# Side-chain replacements in a minibinder for a ParA family protein

The target was a ParA family protein from Streptomycetaceae.

Target sequence: MASDDVTVPRQQPPPPSPEGDEGDVTVMGCLKGGSTKTTTTNYLAFVRAVVRKRLKGRDLPVKVIDADTVSQTTYSWFKKAKNAGVDYPLDVERYPFEDLGEYLAELRAEGYDVFVDVGGGNVALFHKALRQADRLVVPLSPSGLDVNRVEPTFSEAATVFDEHARGGFETYVLLSRKISDKQAREARDELAPLRFRGEPLPLLDTEVEQLIEYTRQLGKVPTNLDEYTKVWDEMMRAEARKRMAAKAVTR

Starting binder sequence: GERREKVDEIRRLLRAMPLDPTAAQVAFEELADLPVDPDDADDRREYLEDAISVLEEMKEAFEAAPGGEEFAADAQDDIDFTKELLASV

Backbone model:
């Protein structure tokens, strides 16, 4: 097992967001390890750090937490880029520790947009992160989908939902590494019986293709964020609709 | 107020050359985040009417913009959804 070369103690949180707004915590989770979770984590963080920064006209405080106790792939991408002198827009920190929940709460309170990559099979860290999450994103490959390995992610997410710090988190399922529409349709059929808190799994309409460029990101800043921008935009539109619906209701 | 300022911001974004549909959508999401008085049906109705007005302007601008077809379709879906909300107030 690789030593924990990122055991540099948790750094002081950076200054609060200039906007004064609270931050945001997005957890990428799949208890079956490794598939597209790291890619999804990095790409969504790049969307925030590059695309949304451009739209806001200012730096956004975006942080990626690599909470993988085994592979640390997200942190390795960051280290490779920094060693190569790349102007890397993600602030990546390795934090696979028991107080992960407390740390995420601090970052959120300081205004960070936080993306958390929890290693496969680490139920304890998954729970700790989810208690602080604004949303859970579960990336799944349609190819070789195994329902019995997918189901535990949702059952474990359900067990902590009522323990959430702020009344719950949004959940999204992203089909990624899509080879064909047929495989994606078959995956949707296989997932159809699964439930999260009594409701069908919240599958995003946007699907991410299996593109060779996604596998070549180690040490690089992506040049094509189009599909993951659509993923982020779909989630944000869904959340805005919920806020709009709340406006119609009497208290 | 803050709601009117956000509406004005969206309208300025819709007049930008070139149009940035993502920027307009983000500003609309910020409008969705602004509060209403939940015990004042007139305030809830006014908010929803303002949202519909802005969404209709967004749809029109997106239809006219190169590559704006998906954004226009999304805006139409949001118009339909928001009109249903307004009818329920």
């Amino acid at each position: 097992m690789a030593s924990d070369d990122v055991t540099v103690p948790r750094q002081q949180p950076p200054p609060p967001s200039p906007e004064g707004d609270e931050g945001d915590v997005t957890v990428m989770g799949c208890l079956k390890g490794g598939s597209t979770k790291t890619t999804t984590t990095n790409y969504l963080a790049f969307v925030r750090a590059v695309v949304r920064k451009r739209l806001k006209g200012r730096d956004l405080p975006v942080k990626v937490i690599d909470a993988d106790t085994v592979s640390q792939t997200t942190y390795s991408w960051f280290k490779k880029a920094k060693n190569a002198g790349v102007d890397y827009p993600l602030d990546v920190e390795r934090y696979p520790f028991e107080d992960l929940g407390e740390y995420l709460a601090e970052l959120r309170a300081e205004g960070y947009d936080v993306f958390v990559d929890v290693g496969g099979g680490n139920v304890a860290l998954f729970h700790k992160a989810l208690r602080q999450a604004d949303r859970l994103v579960v990336p799944l490959s349609p190819s070789g989908l195994d329902v019995n390995r997918v189901e535990p992610t949702f059952s474990e997410a359900a067990t902590v939902f009522d323990e959430h710090a702020r009344g719950g988190f949004e959940t999204y399922v992203l089909l990624s590494r899509k080879i064909s529409d047929k495989q994606a349709r078959e995956a949707r059929d296989e997932l159809a019986p699964l439930r999260f808190r009594g409701e069908p799994l919240p599958l995003l309409d946007t699907e991410v293709e299996q593109l060779i460029e996604y596998t070549r990101q180690l040490g690089k800043v992506p040049t094509n964020l189009d599909e993951y921008t659509k993923v982020w935009d779909e989630m944000m539109r869904a959340e805005a609709r919920k806020r709009m619906a709340a406006k119609a209701v009497t208290r | 107020g803050e709601r009117r300022e956000k509406v004005d911001e969206i309208r300025r974004l819709l007049r930008a050359m070139p149009l940035d549909p993502t920027a307009a959508q983000v500003a609309f999401e910020e409008l969705a985040d602004l509060p209403v008085d939940p015990d004042d049906a007139d305030d809830r109705r006014e908010y929803l009417e303002d949202a519909i007005s802005v969404l209709e302007e967004m749809k029109e601008a997106f239809e006219a913009a190169p590559g704006g077809e998906e954004f226009a379709a999304d805006a139409q879906d949001d118009i339909d959804f928001t009109k249903e909300l307004l009818a329920s107030v």

All structures and changes in binding described here were predicted by computation, and none was measured.

## 1. E29R and L85R

The first mutant combined E29R in binder helix 2 with L85R in helix 4. Glu29 had formed a salt bridge with target Arg52, touched Met236 and made a backbone hydrogen bond with Arg243. Leu85 had rested against target Met244, Ala245 and Ala248.

Predicted binding was greatly reduced. The binder docked differently, with Arg29 pairing with target Asp66, Asp68 and Asp117. Two added positive charges probably suited the original, basic site poorly.

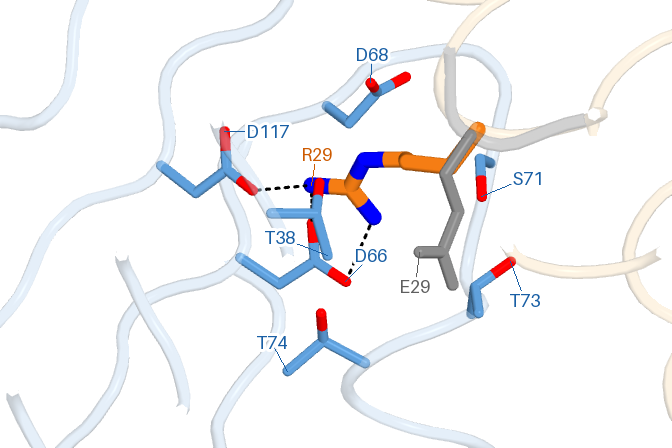
E29R near target Asp66, Asp68 and Asp117, with the old binder laid onto the new pose (old side chain gray, new orange, target residues blue). Dashes in these pictures mark polar contacts in a single prediction; only those that persist from model to model count as bonds in the text.

## 2. A32S and L34D

A32S replaced a helix 2 alanine that lay against target Ala240 and Met244, and L34D changed the following loop. Both original residues made backbone hydrogen bonds with target Lys247.

The mutant ranked worse than the starting design. Both backbone bonds survived, and Ser32 hydrogen-bonded to target Arg243 but lost Met244. Giving up that nonpolar contact may have been the cost, although serine was never tested alone.

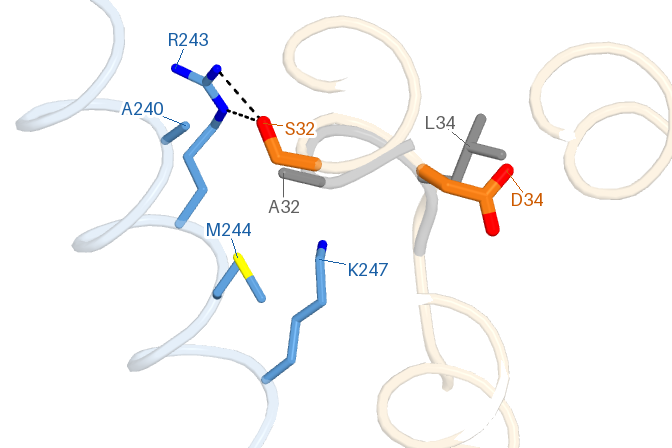
A32S and L34D with target Ala240, Arg243, Met244 and Lys247.

## 3. E29Q

E29Q removed the charge from binder Glu29, the partner of target Arg52, while nearly preserving its shape.

This mutant was expected to be a much weaker binder. Gln29 kept the contacts with target Met236 and Arg243 but lost the salt bridge, suggesting that negative charge mattered more here than shape.

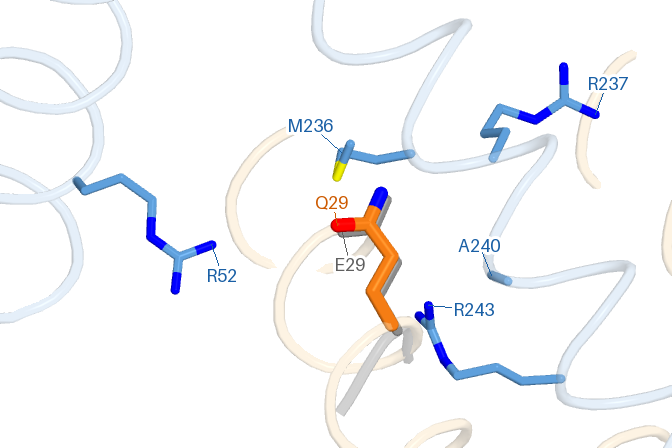
E29Q beside target Arg52, Met236 and Arg243.

## 4. R44G

In binder helix 3, R44G removed a side chain that had leaned on target Val249.

The replacement was predicted to impair binding. Gly44 only grazed target Lys247. Losing a long, positively charged side chain could have contributed, as could glycine's tendency to loosen a helix.

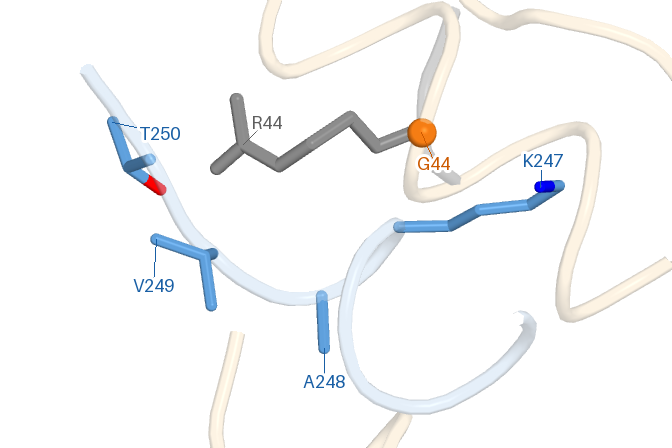
R44G near target Lys247, Ala248, Val249 and Thr250.

## 5. E29G and D78E

E29G stripped away the acid facing target Arg52. Alongside it, D78E lengthened a helix 4 aspartate that touched target Arg237 and formed a salt bridge with Arg241.

The pair ranked far worse, and the binder could not be placed reliably on the target. Losing the charge at position 29 was a plausible cause, but this mutant could not separate the two replacements.

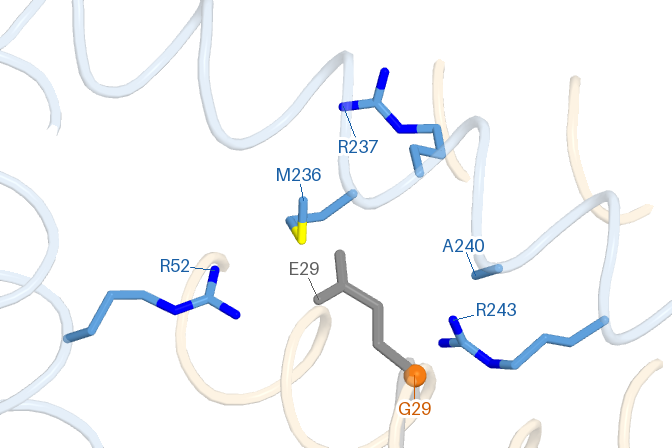
E29G laid onto the earlier design's pose, near target Arg52, Met236 and Arg243.

## 6. E29S

E29S put a small hydroxyl side chain where binder Glu29 had reached target Arg52 and Met236.

Predicted binding was sharply reduced, and no dependable docking arrangement emerged. Like arginine, glutamine and glycine before it, serine lacked a negative charge, which was the simplest explanation for their shared outcome.

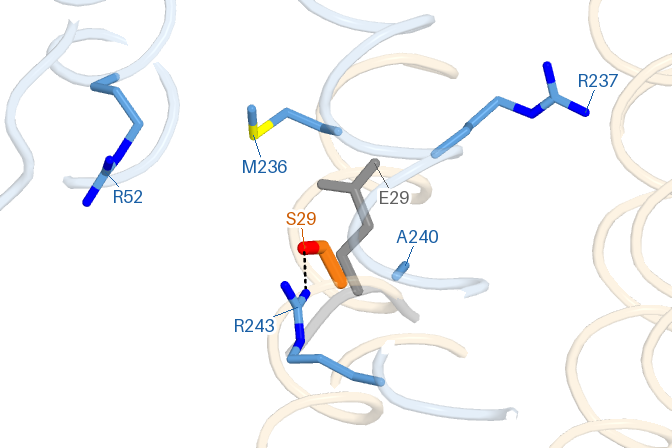
E29S with target Arg52, Met236 and Arg243.

## 7. A23G

A23G removed a methyl group from binder helix 2, where Ala23 only brushed target Leu55.

The mutant was inferior by the score. Gly23 brushed the same leucine, but the nearby salt bridge between binder Asp20 and target Arg54 disappeared. Added flexibility may have unsettled this end of the helix in the starting design.

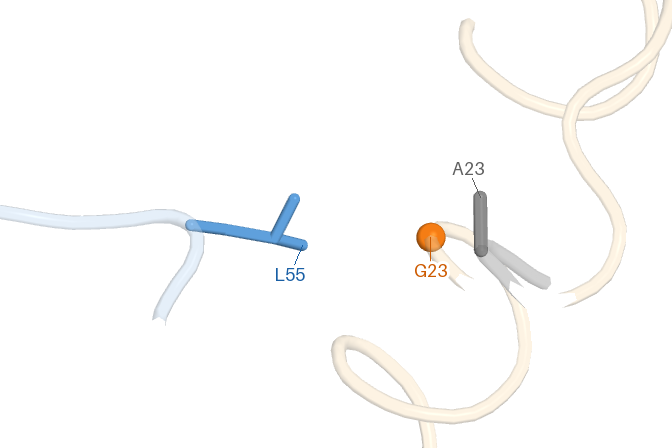
A23G next to target Leu55.

## 8. D78E

D78E was next made alone, adding a methylene group to the binder aspartate that met target Arg237 and Arg241.

It ranked far worse. Glu78 retained the Arg241 salt bridge but no longer lay against Arg237, and binder Asp77 lost its backbone hydrogen bond with Arg241. Since charge was conserved, these target arginines appeared to favor the shorter acid.

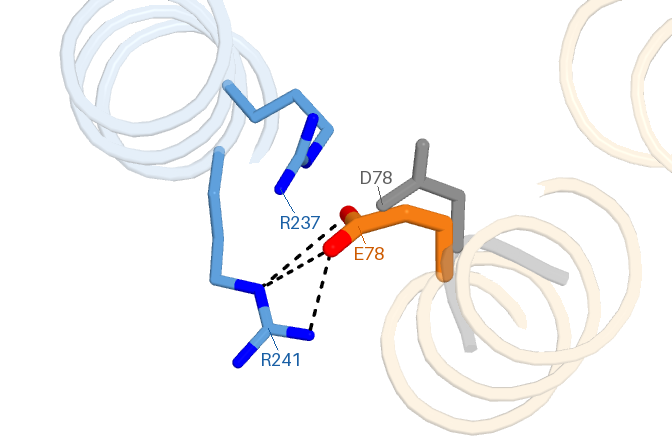
D78E with target Arg237 and Arg241.

## 9. L48F and F81M

L48F enlarged a helix 3 residue that touched target Ala248. In helix 4, F81M exchanged a ring lying against target Arg241 for a flexible chain.

Predicted binding was improved, and this mutant became the current lead. Phe48 contacted target Met244, Lys247 and Ala248, while Met81 reached both Arg241 and Met244. Binder Thr82 also met Met244. Fuller nonpolar packing around that methionine probably helped, though neither replacement could be credited separately.

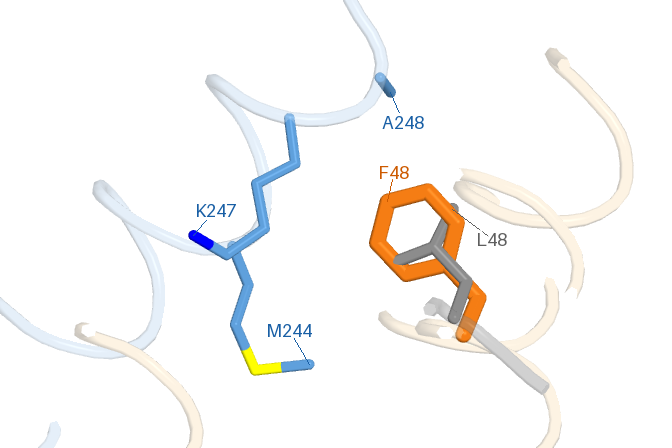
L48F against target Met244, Lys247 and Ala248.

## 10. A23G

A23G was repeated on the current lead, in which Ala23 still made only glancing contact with target Leu55.

Predicted binding was essentially unchanged, and alanine was retained. Gly23 skimmed target Arg54 and Leu55, and binder Glu29 gained a hydrogen bond to the backbone of target Arg237. No salt bridge was lost this time, so the cost of glycine seemed to depend on the surrounding design.

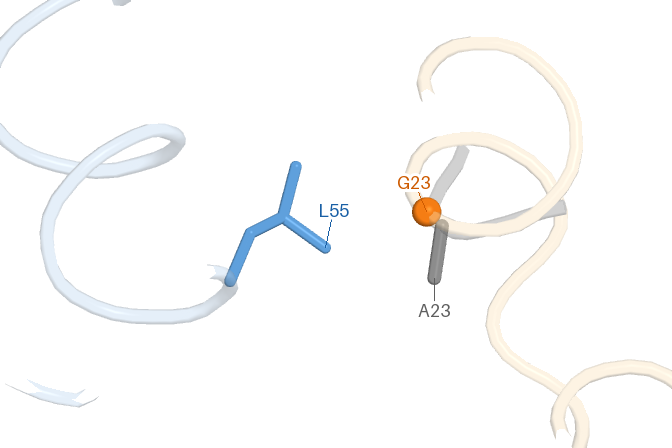
A23G beside target Leu55.

## 11. V26N and R44L

V26N introduced an amide where binder Val26, in helix 2, nestled against target Arg52 and Leu55. R44L removed the arginine that now hydrogen-bonded to the backbone of target Ala248.

The mutant was far inferior by the score, and its position on the target was uncertain. Either a polar group against Leu55 or the loss of positive charge at binder position 44 might have been responsible.

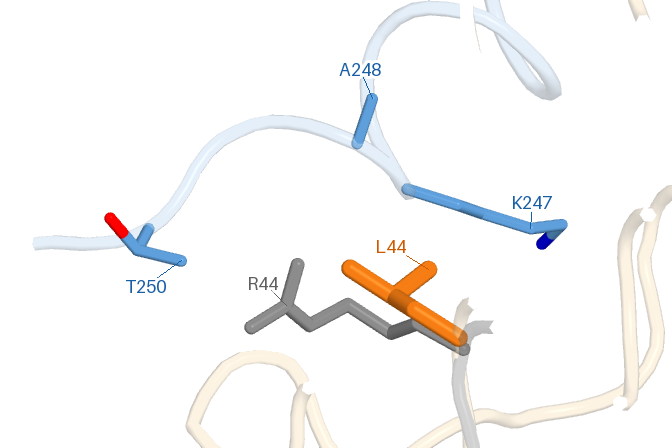
R44L laid onto the earlier design's pose, near target Lys247, Ala248 and Thr250.

## 12. V36Q and R44W

V36Q changed a binder loop valine resting on target Lys247, while R44W put a bulky aromatic group in place of the arginine bonded to target Ala248.

Together they were predicted to impair binding severely, and the modelled complex was too uncertain to interpret. Position 44 had again lost its charge, but glutamine may also have been a poor substitute for valine against the lysine's hydrocarbon stem.

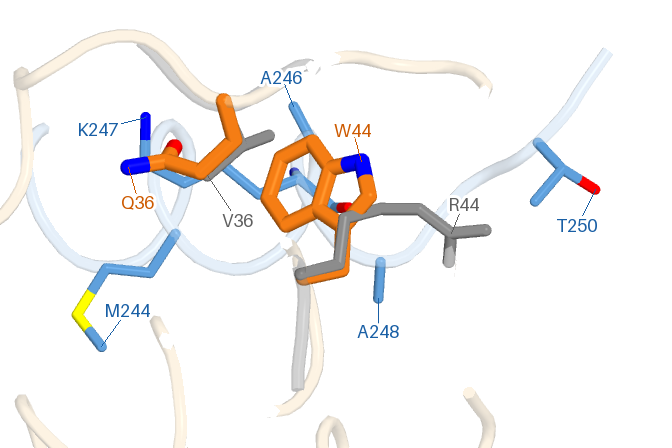
R44W and V36Q laid onto the earlier design's pose, near target Met244, Lys247 and Ala248.

## 13. R44K

R44K kept the positive charge of binder Arg44, the hydrogen-bond partner of target Ala248, on a smaller end group.

This mutant ranked better and became the current lead. Lys44 only lightly touched target Lys247 through Thr250. Binder Glu29 lost its backbone bond with target Arg243, and binder Ala32 lost contact with target Ala240. The contacts therefore did not explain the gain, although a preference for positive charge fitted all the variants at position 44.

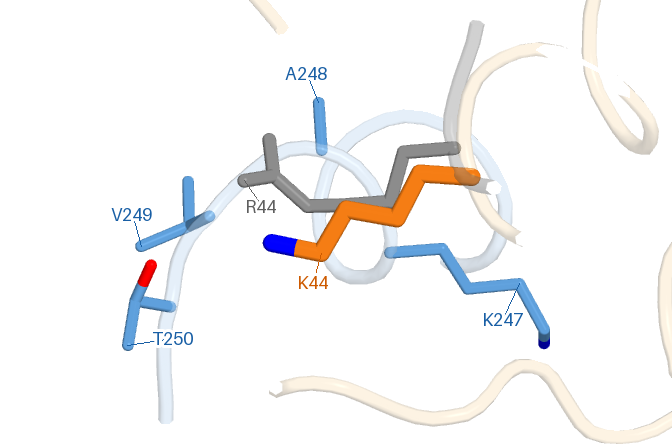
R44K near target Lys247, Ala248, Val249 and Thr250.

## 14. D77W

D77W placed a large ring in binder helix 4, where Asp77 had scarcely reached target Arg241.

Predicted binding was greatly reduced, even though Trp77 settled against that arginine. The aspartate may have supplied longer-range attraction to this basic surface, which the added packing could not replace.

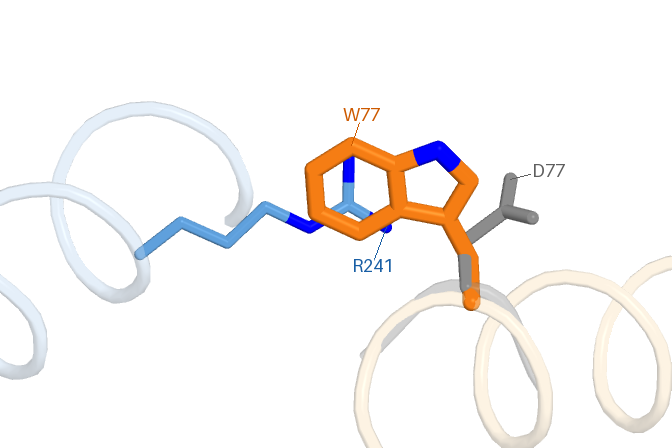
D77W beside target Arg241.

## 15. A32K and D77G

A32K lengthened the binder alanine that touched target Met244 and made a backbone bond with Lys247. D77G removed the acid near target Arg241.

The result was expected to be a far weaker binder and had no trustworthy placement. Both replacements made the binder more positive opposite a helix rich in arginine and lysine. Repulsion was thus plausible, as were crowding by Lys32 and helix loosening by Gly77.

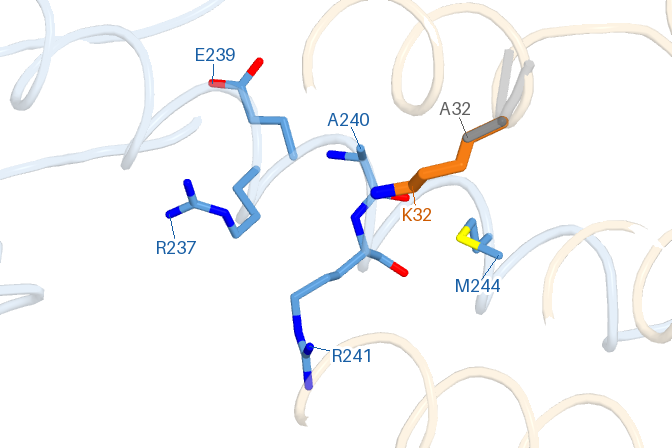
A32K laid onto the earlier design's pose, near target Ala240, Arg241 and Met244.

## 16. T22I and L34D

T22I made a helix 2 position more hydrophobic, and L34D added an acid to the following loop. Thr22 had only brushed target Leu55 and Asp233, while Leu34 now hardly touched target Lys247.

The pair was superior by the score and was carried forward. Ile22 lay against target Thr229, and Asp34 made a backbone hydrogen bond with target Lys247. Binder Gln25 gained a hydrogen bond to target Asp233, Val26 reached target Lys56, and Glu29 regained its salt bridge with target Arg52, while some packing on target Met236, Ala240 and Arg243 was lost. Helix 2 may have seated more favorably, but neither replacement was isolated.

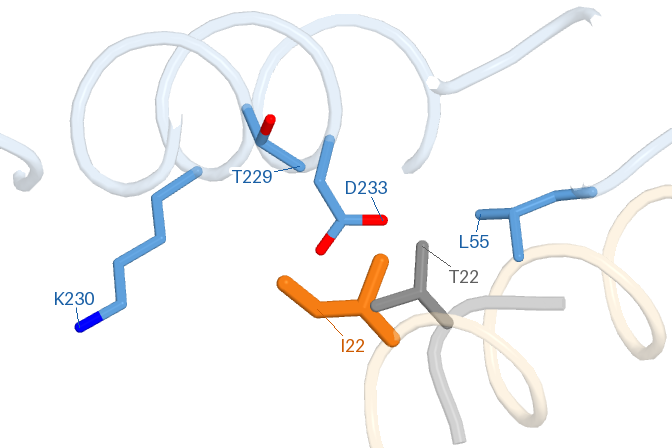
T22I among target Leu55, Thr229, Lys230 and Asp233.

## 17. V36E and S88W

V36E put an acid in place of the loop valine lying on target Lys247. S88W enlarged a serine at the end of binder helix 4 that just reached target Ala248.

The mutant ranked far worse than the current lead and yielded no reliable complex. Glutamate might have been expected to attract the lysine, but lost valine packing or the bulk of tryptophan may have outweighed any benefit.

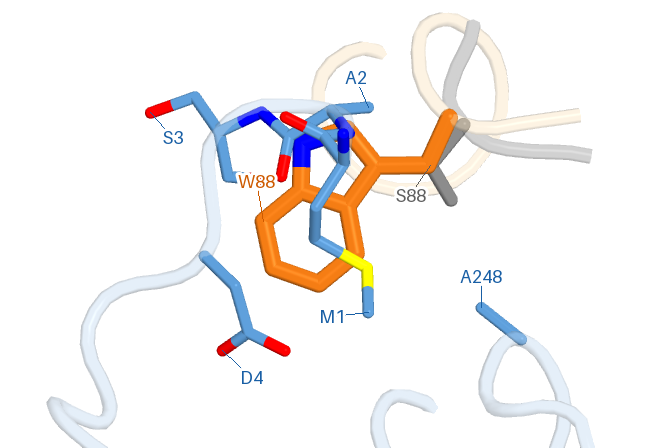
S88W laid onto the earlier design's pose, with target Met1 through Asp4 and Ala248.

## 18. V36L and E84D

V36L extended the binder valine against target Lys247 by one carbon. E84D shortened a helix 4 glutamate that had no consistent target partner.

These conservative replacements were predicted to impair binding greatly. Leu36 still touched Lys247, and some helix 2 contacts returned, but binder Gln25 and Asp33 lost their hydrogen bonds to target Asp233 and Ser17, respectively. Leucine may have shifted the fit, or aspartate, a poorer helix former than glutamate, may have weakened helix 4.

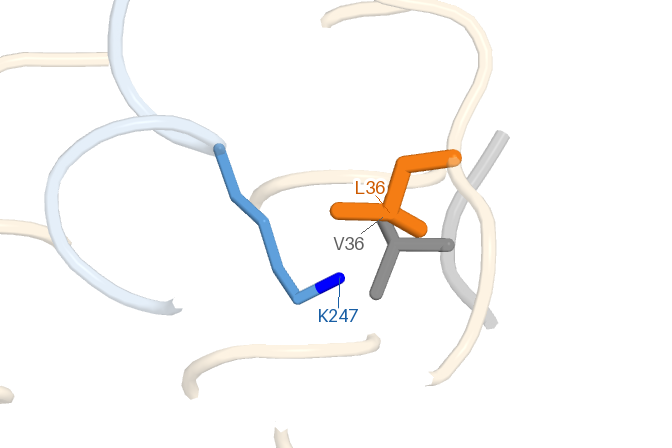
V36L against target Lys247.

## The final design and what the target favored

The best design was mutant 16, carrying T22I, L34D, R44K, L48F and F81M. It ranked far better than the start, and its interface was predicted with confidence.

Final binder sequence: GERREKVDEIRRLLRAMPLDPIAAQVAFEELADDPVDPDDADDKREYFEDAISVLEEMKEAFEAAPGGEEFAADAQDDIDMTKELLASV

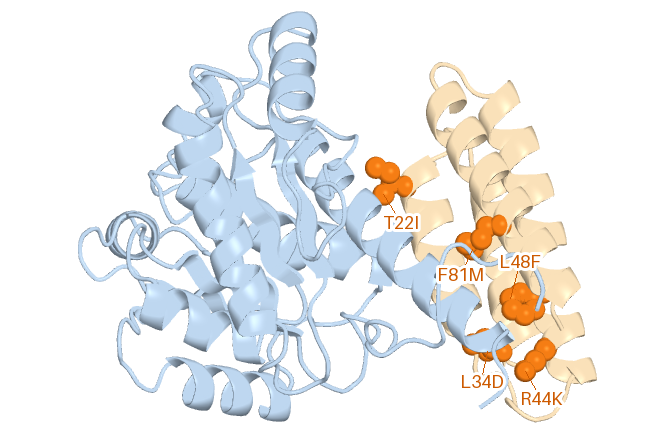
The final complex, with the target pale blue, the binder pale orange and side chains that differ from the start as orange spheres.

The predictions favored acidic binder residues facing the target's basic ones: Glu29 with Arg52, Glu30 with Lys56, Asp33 with Arg243, Asp39 with Arg251, Asp74 with Arg237, and Asp78 with Arg237 and Arg241. Single replacements most clearly supported keeping glutamate at 29 and aspartate at 77 and 78.

They also favored nonpolar cover for the target helix from Met244 to Ala248, supplied by binder Phe28, Ala32, Val36, Tyr47, Phe48, Met81 and Leu85. Binder Ile22 and Val26 added packing at target Thr229 and Leu55, respectively, and lysine was the best residue tried at position 44.

The predictions argued against neutralizing binder Glu29, lengthening Asp78, placing tryptophan at 77 or removing the charge at 44. Less certainly, because these were changed only in pairs, they disfavored replacing Val36 or putting polar side chains at 26, 32 and 85.